# Tuning a nanobody against a Belliella CheY-like receiver domain

The target is a CheY-like receiver domain-containing protein from Belliella.

Target sequence: MRYEVIIVDDEDIIIKLVRHLIIKSDLHQDPKGFLSGQDALEHLSLLNETALPQIILLDINMPDLDGWDFLDFLMKSDLKKNIYVVIITSSINKSDKIKAETYDIVAGHIEKPVSMKNMEEIKNLKSLESLFHN

Starting nanobody, numbered sequentially along the chain: QLQLQESGPGLVKPSETLSLTCTVSGGSVTDGRYALSWIRQPPGKGLEWIGHINQSGETFYNPSLKNRVTISVDTSKNQFSLKLSSVTAADTAVYYCARNDANGGTKRSRGQGTLVTVSS

Backbone model:
Amino acid sequence: MRYEVIIVDDEDIIIKLVRHLIIKSDLHQDPKGFLSGQDALEHLSLLNETALPQIILLDINMPDLDGWDFLDFLMKSDLKKNIYVVIITSSINKSDKIKAETYDIVAGHIEKPVSMKNMEEIKNLKSLESLFHN
Amino acid sequence: QLQLQESGPGLVKPSETLSLTCTVSGGSVTDGRYALSWIRQPPGKGLEWIGHINQSGETFYNPSLKNRVTISVDTSKNQFSLKLSSVTAADTAVYYCARNDANGGTKRSRGQGTLVTVSS
């Protein structure tokens, strides 16, 4: 694979479901799951400059360090150059959609519940096209 | 054999700065294959990442600790250190220094930990 896939969600059952969908859709063969934003940020910040691009499926609504805090951290660091985020949310309102567009690393968004249709939508995101066709 | 040993005061007063040192033996703080990390475990809770310094000298700090964290390296003593400013009782924890594989691996070598209590 020419990229990695990461799932960040505080609910283990959601991580297991999304991992299953990612594998079944052939989006990736071994996605990594993190139960908190801080654990995911620790992992990402340990990657070196030879690391593959990271596609992150990010739950916005997490306790302690939410998805907006997560995005803010990435945007302030050199990590952003190799990261692509797909936001996952229970509902998409206009203000959240506008806010998401302020982040250059956000490639798309998905409304829960997550399905196989969403996996196909990710494969067709224009900002991820170079990751899938090399 | 690689060994990491935490040292510093076990008791710190509220509003003061918590300061710990990790002494590394059997390896080097300048080894570019690894990052140098601090983690902690508050009583009855899971491990919490504090921050690390990577092989290029960049620092990454847990945003939930805001601007209270400083990690630095002393290559002449083969040590690295943690400073956590403006402590409260919530900062009481067992503190660990660690060395992480910077190649995307999950392997972590850590010290035995030192309890720091924040109390009047």

Every structure and every change in binding here is computed, not measured.

## CDR3 and CDR2

Is the combination N100Y, A102V and R108Y harmful or helpful to the complex?

Prediction: Very harmful, so the starting design remains the current lead. In its CDR3, Asn100 rests against target Leu46, Ala102 grazes target Leu46 through Asn48, and Arg108 forms a salt bridge with target Glu42. The mutant cannot be placed reliably on the target. Lost charge and added bulk are both plausible causes.

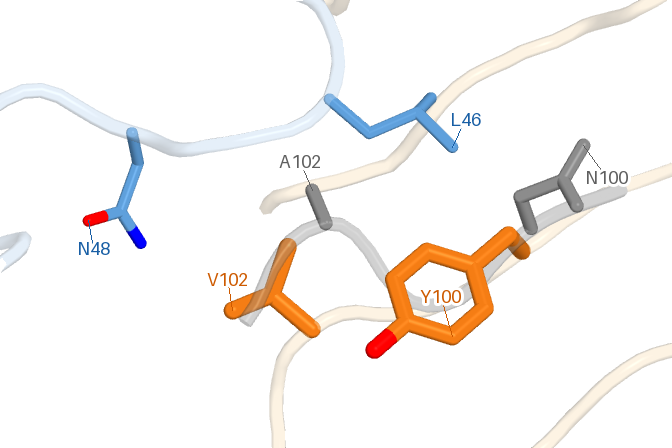
N100Y and A102V laid onto the earlier pose, with old side chains in gray, new ones in orange, and target Leu46 and Asn48 in blue. Each close-up shows one of several predicted models, with close polar atoms joined by dashes; the text follows the consensus of the predictions, so the two can differ.

Is it true that Y61K would impair recognition of the target?

Prediction: True, recognition would be impaired. Binder Tyr61 in CDR2 lightly brushes target Phe73, and with lysine there the model finds no dependable arrangement. A charged side chain may be a poor neighbor for that nonpolar ring.

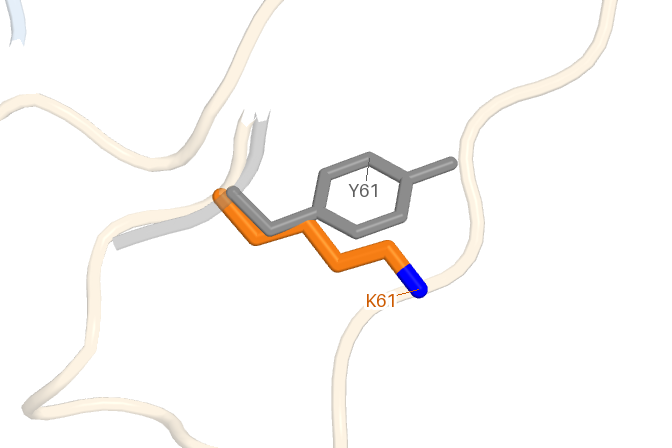
Y61K, with no target residue close enough to be drawn.

How should the mutant with A35M, E58K and G104L rank against the current lead?

Prediction: Far below it. Beforehand, binder Ala35 skims target Leu46, binder Gly104 skims target His43 and Leu47, and binder Glu58 lies near the like-charged target Asp78. Reversing that charge looks attractive, yet no trustworthy complex emerges, and the three effects cannot be separated.

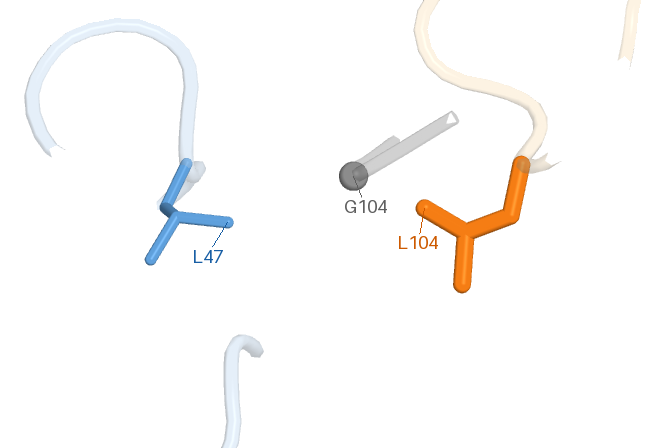
G104L laid onto the earlier pose, beside target Leu47.

Will N100F let the binder engage the target more strongly?

Prediction: No, much less strongly. Phenylalanine might seem a natural partner for target Leu46, which binder Asn100 contacts, but the mutant has no reliable placement. The site may lack room for a rigid ring.

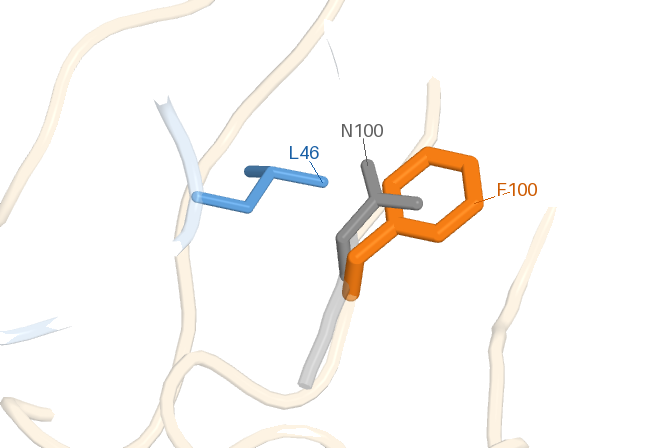
N100F laid onto the earlier pose, beside target Leu46.

## The loops around target Leu46

Do R33N, S56K and T106N together disrupt association with the target?

Prediction: No, association is promoted, and this mutant becomes the current lead. In CDR1, Arg33 has no steady partner, whereas the shorter Asn33 hydrogen bonds to the backbone of target Leu46. Binder Lys56 just reaches target Leu47, where Ser56 has no lasting contact, and binder position 106 stays unengaged.

The pose also shifts. Binder Ala35 and Ser37 gain contacts with target Glu42, framework Trp49 trades target Glu42 for Gln38, and binder His52 and Asn62 release target Leu46 and Gln38, respectively. No single substitution can take the credit.

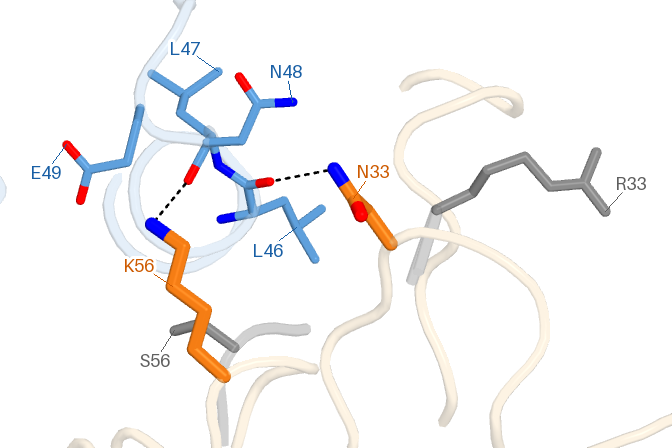
R33N and S56K near target Leu46, Leu47, Asn48 and Glu49, with the old binder laid onto the new pose.

Is the interaction likely to be reinforced by N100D?

Prediction: No, likely left as is, so Asn100 stays. Binder Asn100 now only brushes target Glu42 and Leu46, while aspartate sits more firmly against that leucine. The pose moves, regaining some starting contacts through binder Trp49 and His52 but losing those of binder Ala35 and Ser37 with target Glu42. Aspartate's similar size may explain why it is tolerated.

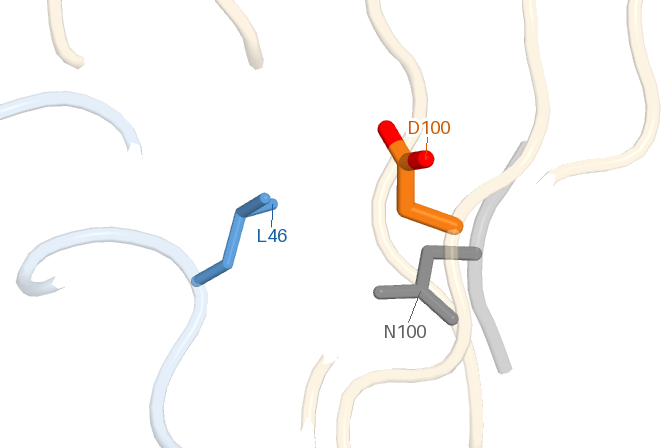
N100D beside target Leu46, with the old binder laid onto the new pose.

Is G104S harmful or helpful to the complex?

Prediction: Helpful, and it joins the current lead. Neither glycine nor serine at this CDR3 position holds a steady target contact. Elsewhere, binder Glu58 gains a hydrogen bond to target Ser77, and binder Ser37 loses its bond to target Glu42. Serine may restrain the loop, but the contacts do not clearly explain the gain.

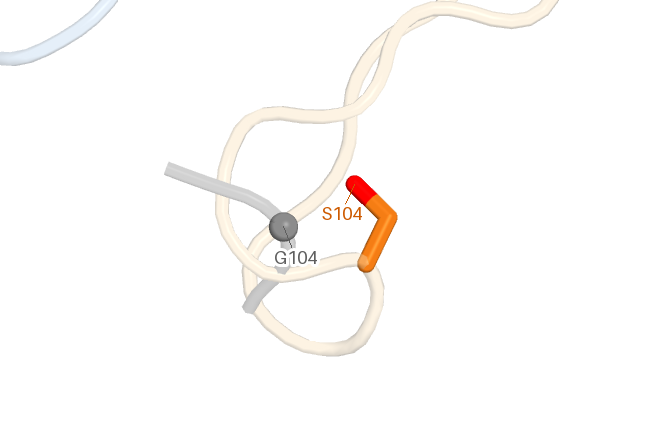
G104S, with no target residue near enough to be drawn.

Is it true that Y34L would impair recognition?

Prediction: True, and Tyr34 is retained. Both side chains at this CDR1 position only graze target Leu46, so the effect seems indirect. Binder Asn33 and Gln55 lose hydrogen bonds to the target backbone, and binder Glu58 loses its bond to target Ser77. New contacts from binder Ala35, Ser37 and Asn54 apparently fail to compensate. The tyrosine may help support the neighboring loops.

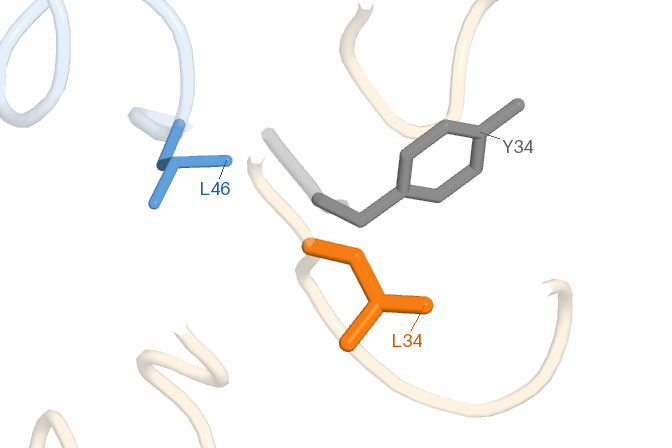
Y34L beside target Leu46.

## Contacts at target Phe73, Ser77 and Leu46

How should the Y61W mutant rank against the current lead?

Prediction: Above it, so Trp61 is carried forward. The glancing contact between binder Tyr61 and target Phe73 becomes real packing with tryptophan. Its larger ring system probably covers more of the nonpolar surface, a reading that also fits the poorer result with lysine.

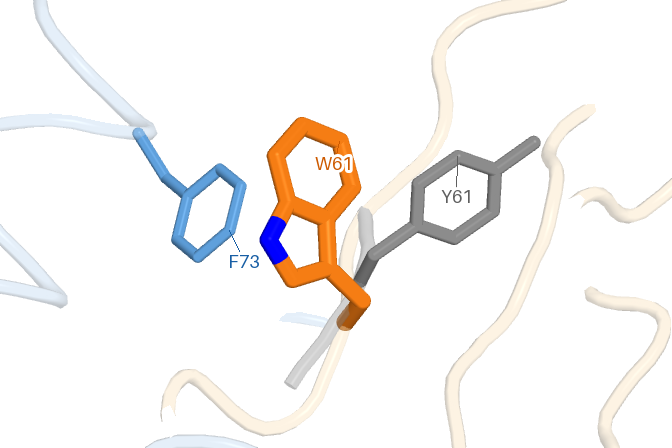
Y61W beside target Phe73.

Will E58Q let the binder engage the target more strongly?

Prediction: No, less strongly. Binder Glu58 lies against target Ser77 and hydrogen bonds both to it and to the backbone of target Asp78. Glutamine removes the like-charge pairing but only skims these residues, and binder Asn100 loses its packing with target Leu46. A carboxylate is a strong hydrogen bond acceptor, which may outweigh the repulsion here.

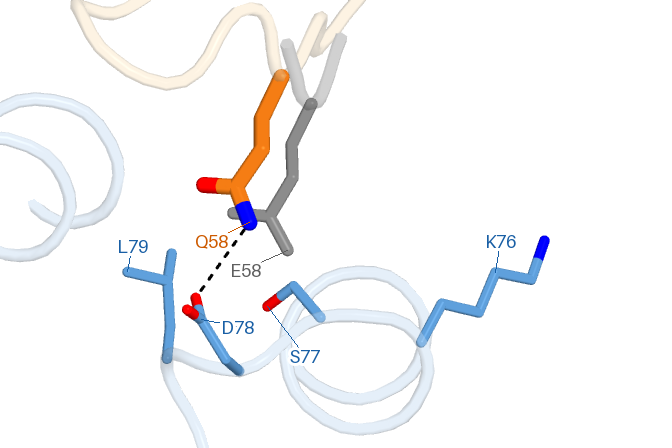
E58Q near target Lys76, Ser77, Asp78 and Leu79.

Does N100Y on its own disrupt association with the target?

Prediction: Yes, association is severely disrupted. Binder Tyr100 keeps asparagine's contact with target Leu46 and adds packing and a hydrogen bond with target His43. However, the pose shifts, and despite some other new contacts, binder Asn33, Gln55 and Glu58 lose hydrogen bonds. As with phenylalanine, the ring seems hard to accommodate without unsettling the wider interface.

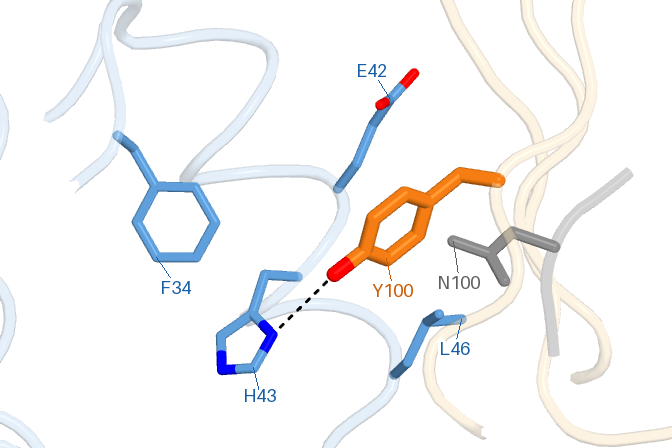
N100Y among target Phe34, Glu42, His43 and Leu46.

Is the interaction likely to be reinforced by E58R, T59Y and F60V together?

Prediction: No, likely undermined, and badly. In the current lead, Glu58 bonds to target Ser77 and Asp78, Thr59 brushes target Phe73, and Phe60 nestles among target Leu41, Phe73, Ser77 and Leu79. The mutant yields no credible complex. Removing the carboxylate and shrinking a well-packed side chain could both contribute.

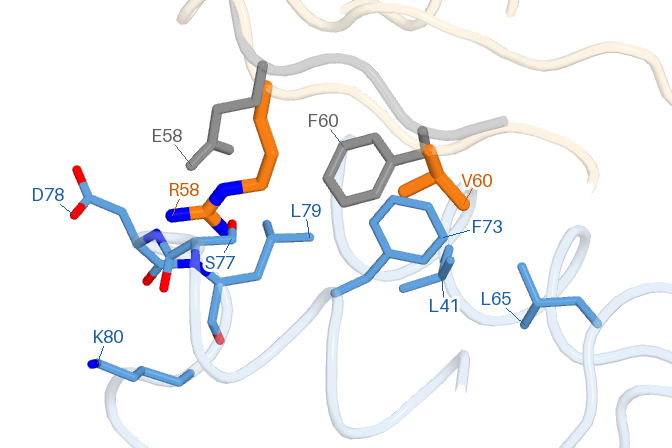
E58R and F60V laid onto the earlier pose, near target Leu41, Leu65, Phe73 and Ser77 through Lys80.

## Target Leu41 to Asn48 and their surroundings

Is Q55Y harmful or helpful to the complex?

Prediction: Helpful, making this mutant the current lead. In CDR2, Gln55 hydrogen bonds to the backbone of target Ser45. Tyr55 instead leans on target Leu46 and bonds to the backbone of target Leu47, which binder Asn33 releases. Binder Asn100 also gains a bond to target Glu42. A ring with a polar tip seems to suit this helix end, which offers both a leucine and accessible backbone.

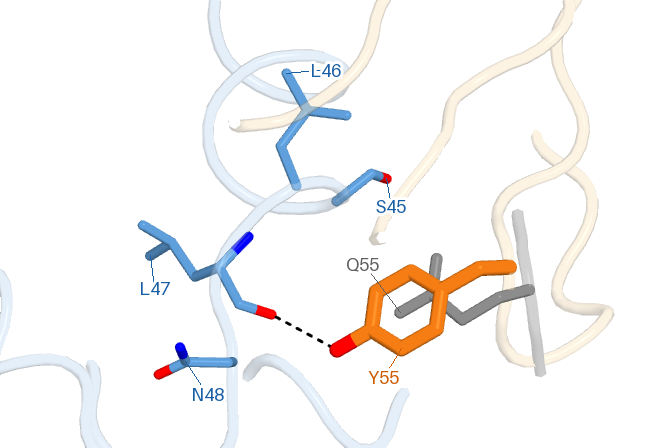
Q55Y near target Ser45, Leu46, Leu47 and Asn48.

Is it true that N33W, E58N and N100R together would impair recognition?

Prediction: True, so none is kept. Binder Trp33 meets target Asn48 in place of asparagine's bond and packing with target Leu46. Binder Asn58 merely grazes target Ser77 through Leu79, without glutamate's hydrogen bonds. Salt bridges appear between binder Arg100 and target Glu42 and between binder Lys56 and target Asp78, but apparently do not offset the losses. The individual effects are unresolved.

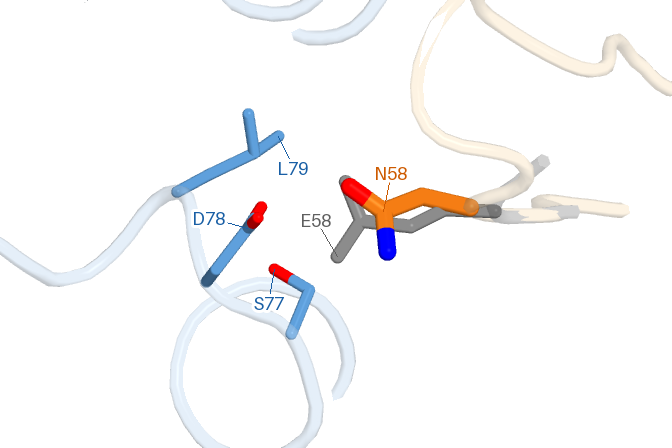
E58N near target Ser77, Asp78 and Leu79.

How should the H52S mutant rank against the current lead?

Prediction: Far below it. Binder His52 in CDR2 fits against target Leu41 and Glu42 and hydrogen bonds to target Ser45. Serine keeps no steady contact, and binder Asn33 loses its packing with target Leu46. Although other residues gain contacts, serine is probably too short to fill histidine's place.

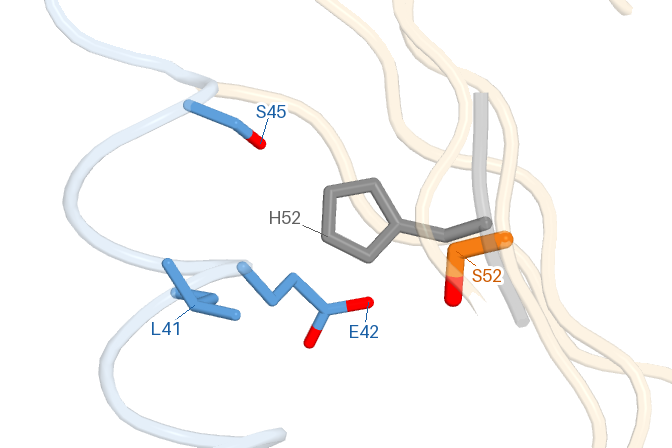
H52S near target Leu41, Glu42 and Ser45.

## The whole interface

The best design carries R33N, Q55Y, S56K, Y61W, G104S and T106N. It is predicted to bind far better than the start, and its interface is modelled with confidence.

Final sequence: QLQLQESGPGLVKPSETLSLTCTVSGGSVTDGNYALSWIRQPPGKGLEWIGHINYKGETFWNPSLKNRVTISVDTSKNQFSLKLSSVTAADTAVYYCARNDANSGNKRSRGQGTLVTVSS

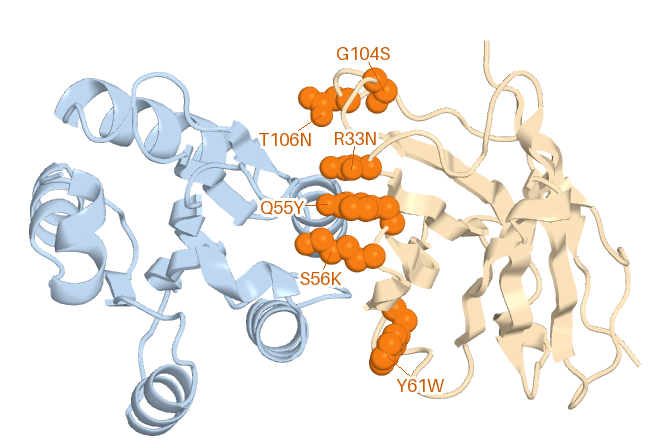
The final complex, with the target pale blue, the binder pale orange, and side chains that differ from the start as orange spheres.

The predictions favor aromatic side chains at binder positions 60 and 61, over the target's nonpolar patch of Leu41, Phe73 and Leu79. Framework Trp49 and Pro63 extend this packing to target Leu65.

Along the target helix ending at Leu46, they favor side chains that both pack and hydrogen bond: binder His52 and Tyr55, alongside Asn33, Asn54 and Asn100. Binder Arg108 pairs with target Asp39 and Glu42, and binder Lys56 with target Glu49, though neither charge is tested alone. Glutamate is preferred at binder position 58 despite the nearby target Asp78, and binder Tyr34 and Ser104 appear to help indirectly.

On the binder, the predictions argue against aromatic rings at position 100, lysine at 61, leucine at 34, shrinking His52, and giving up the hydrogen bonds of Glu58 to relieve an apparent charge clash.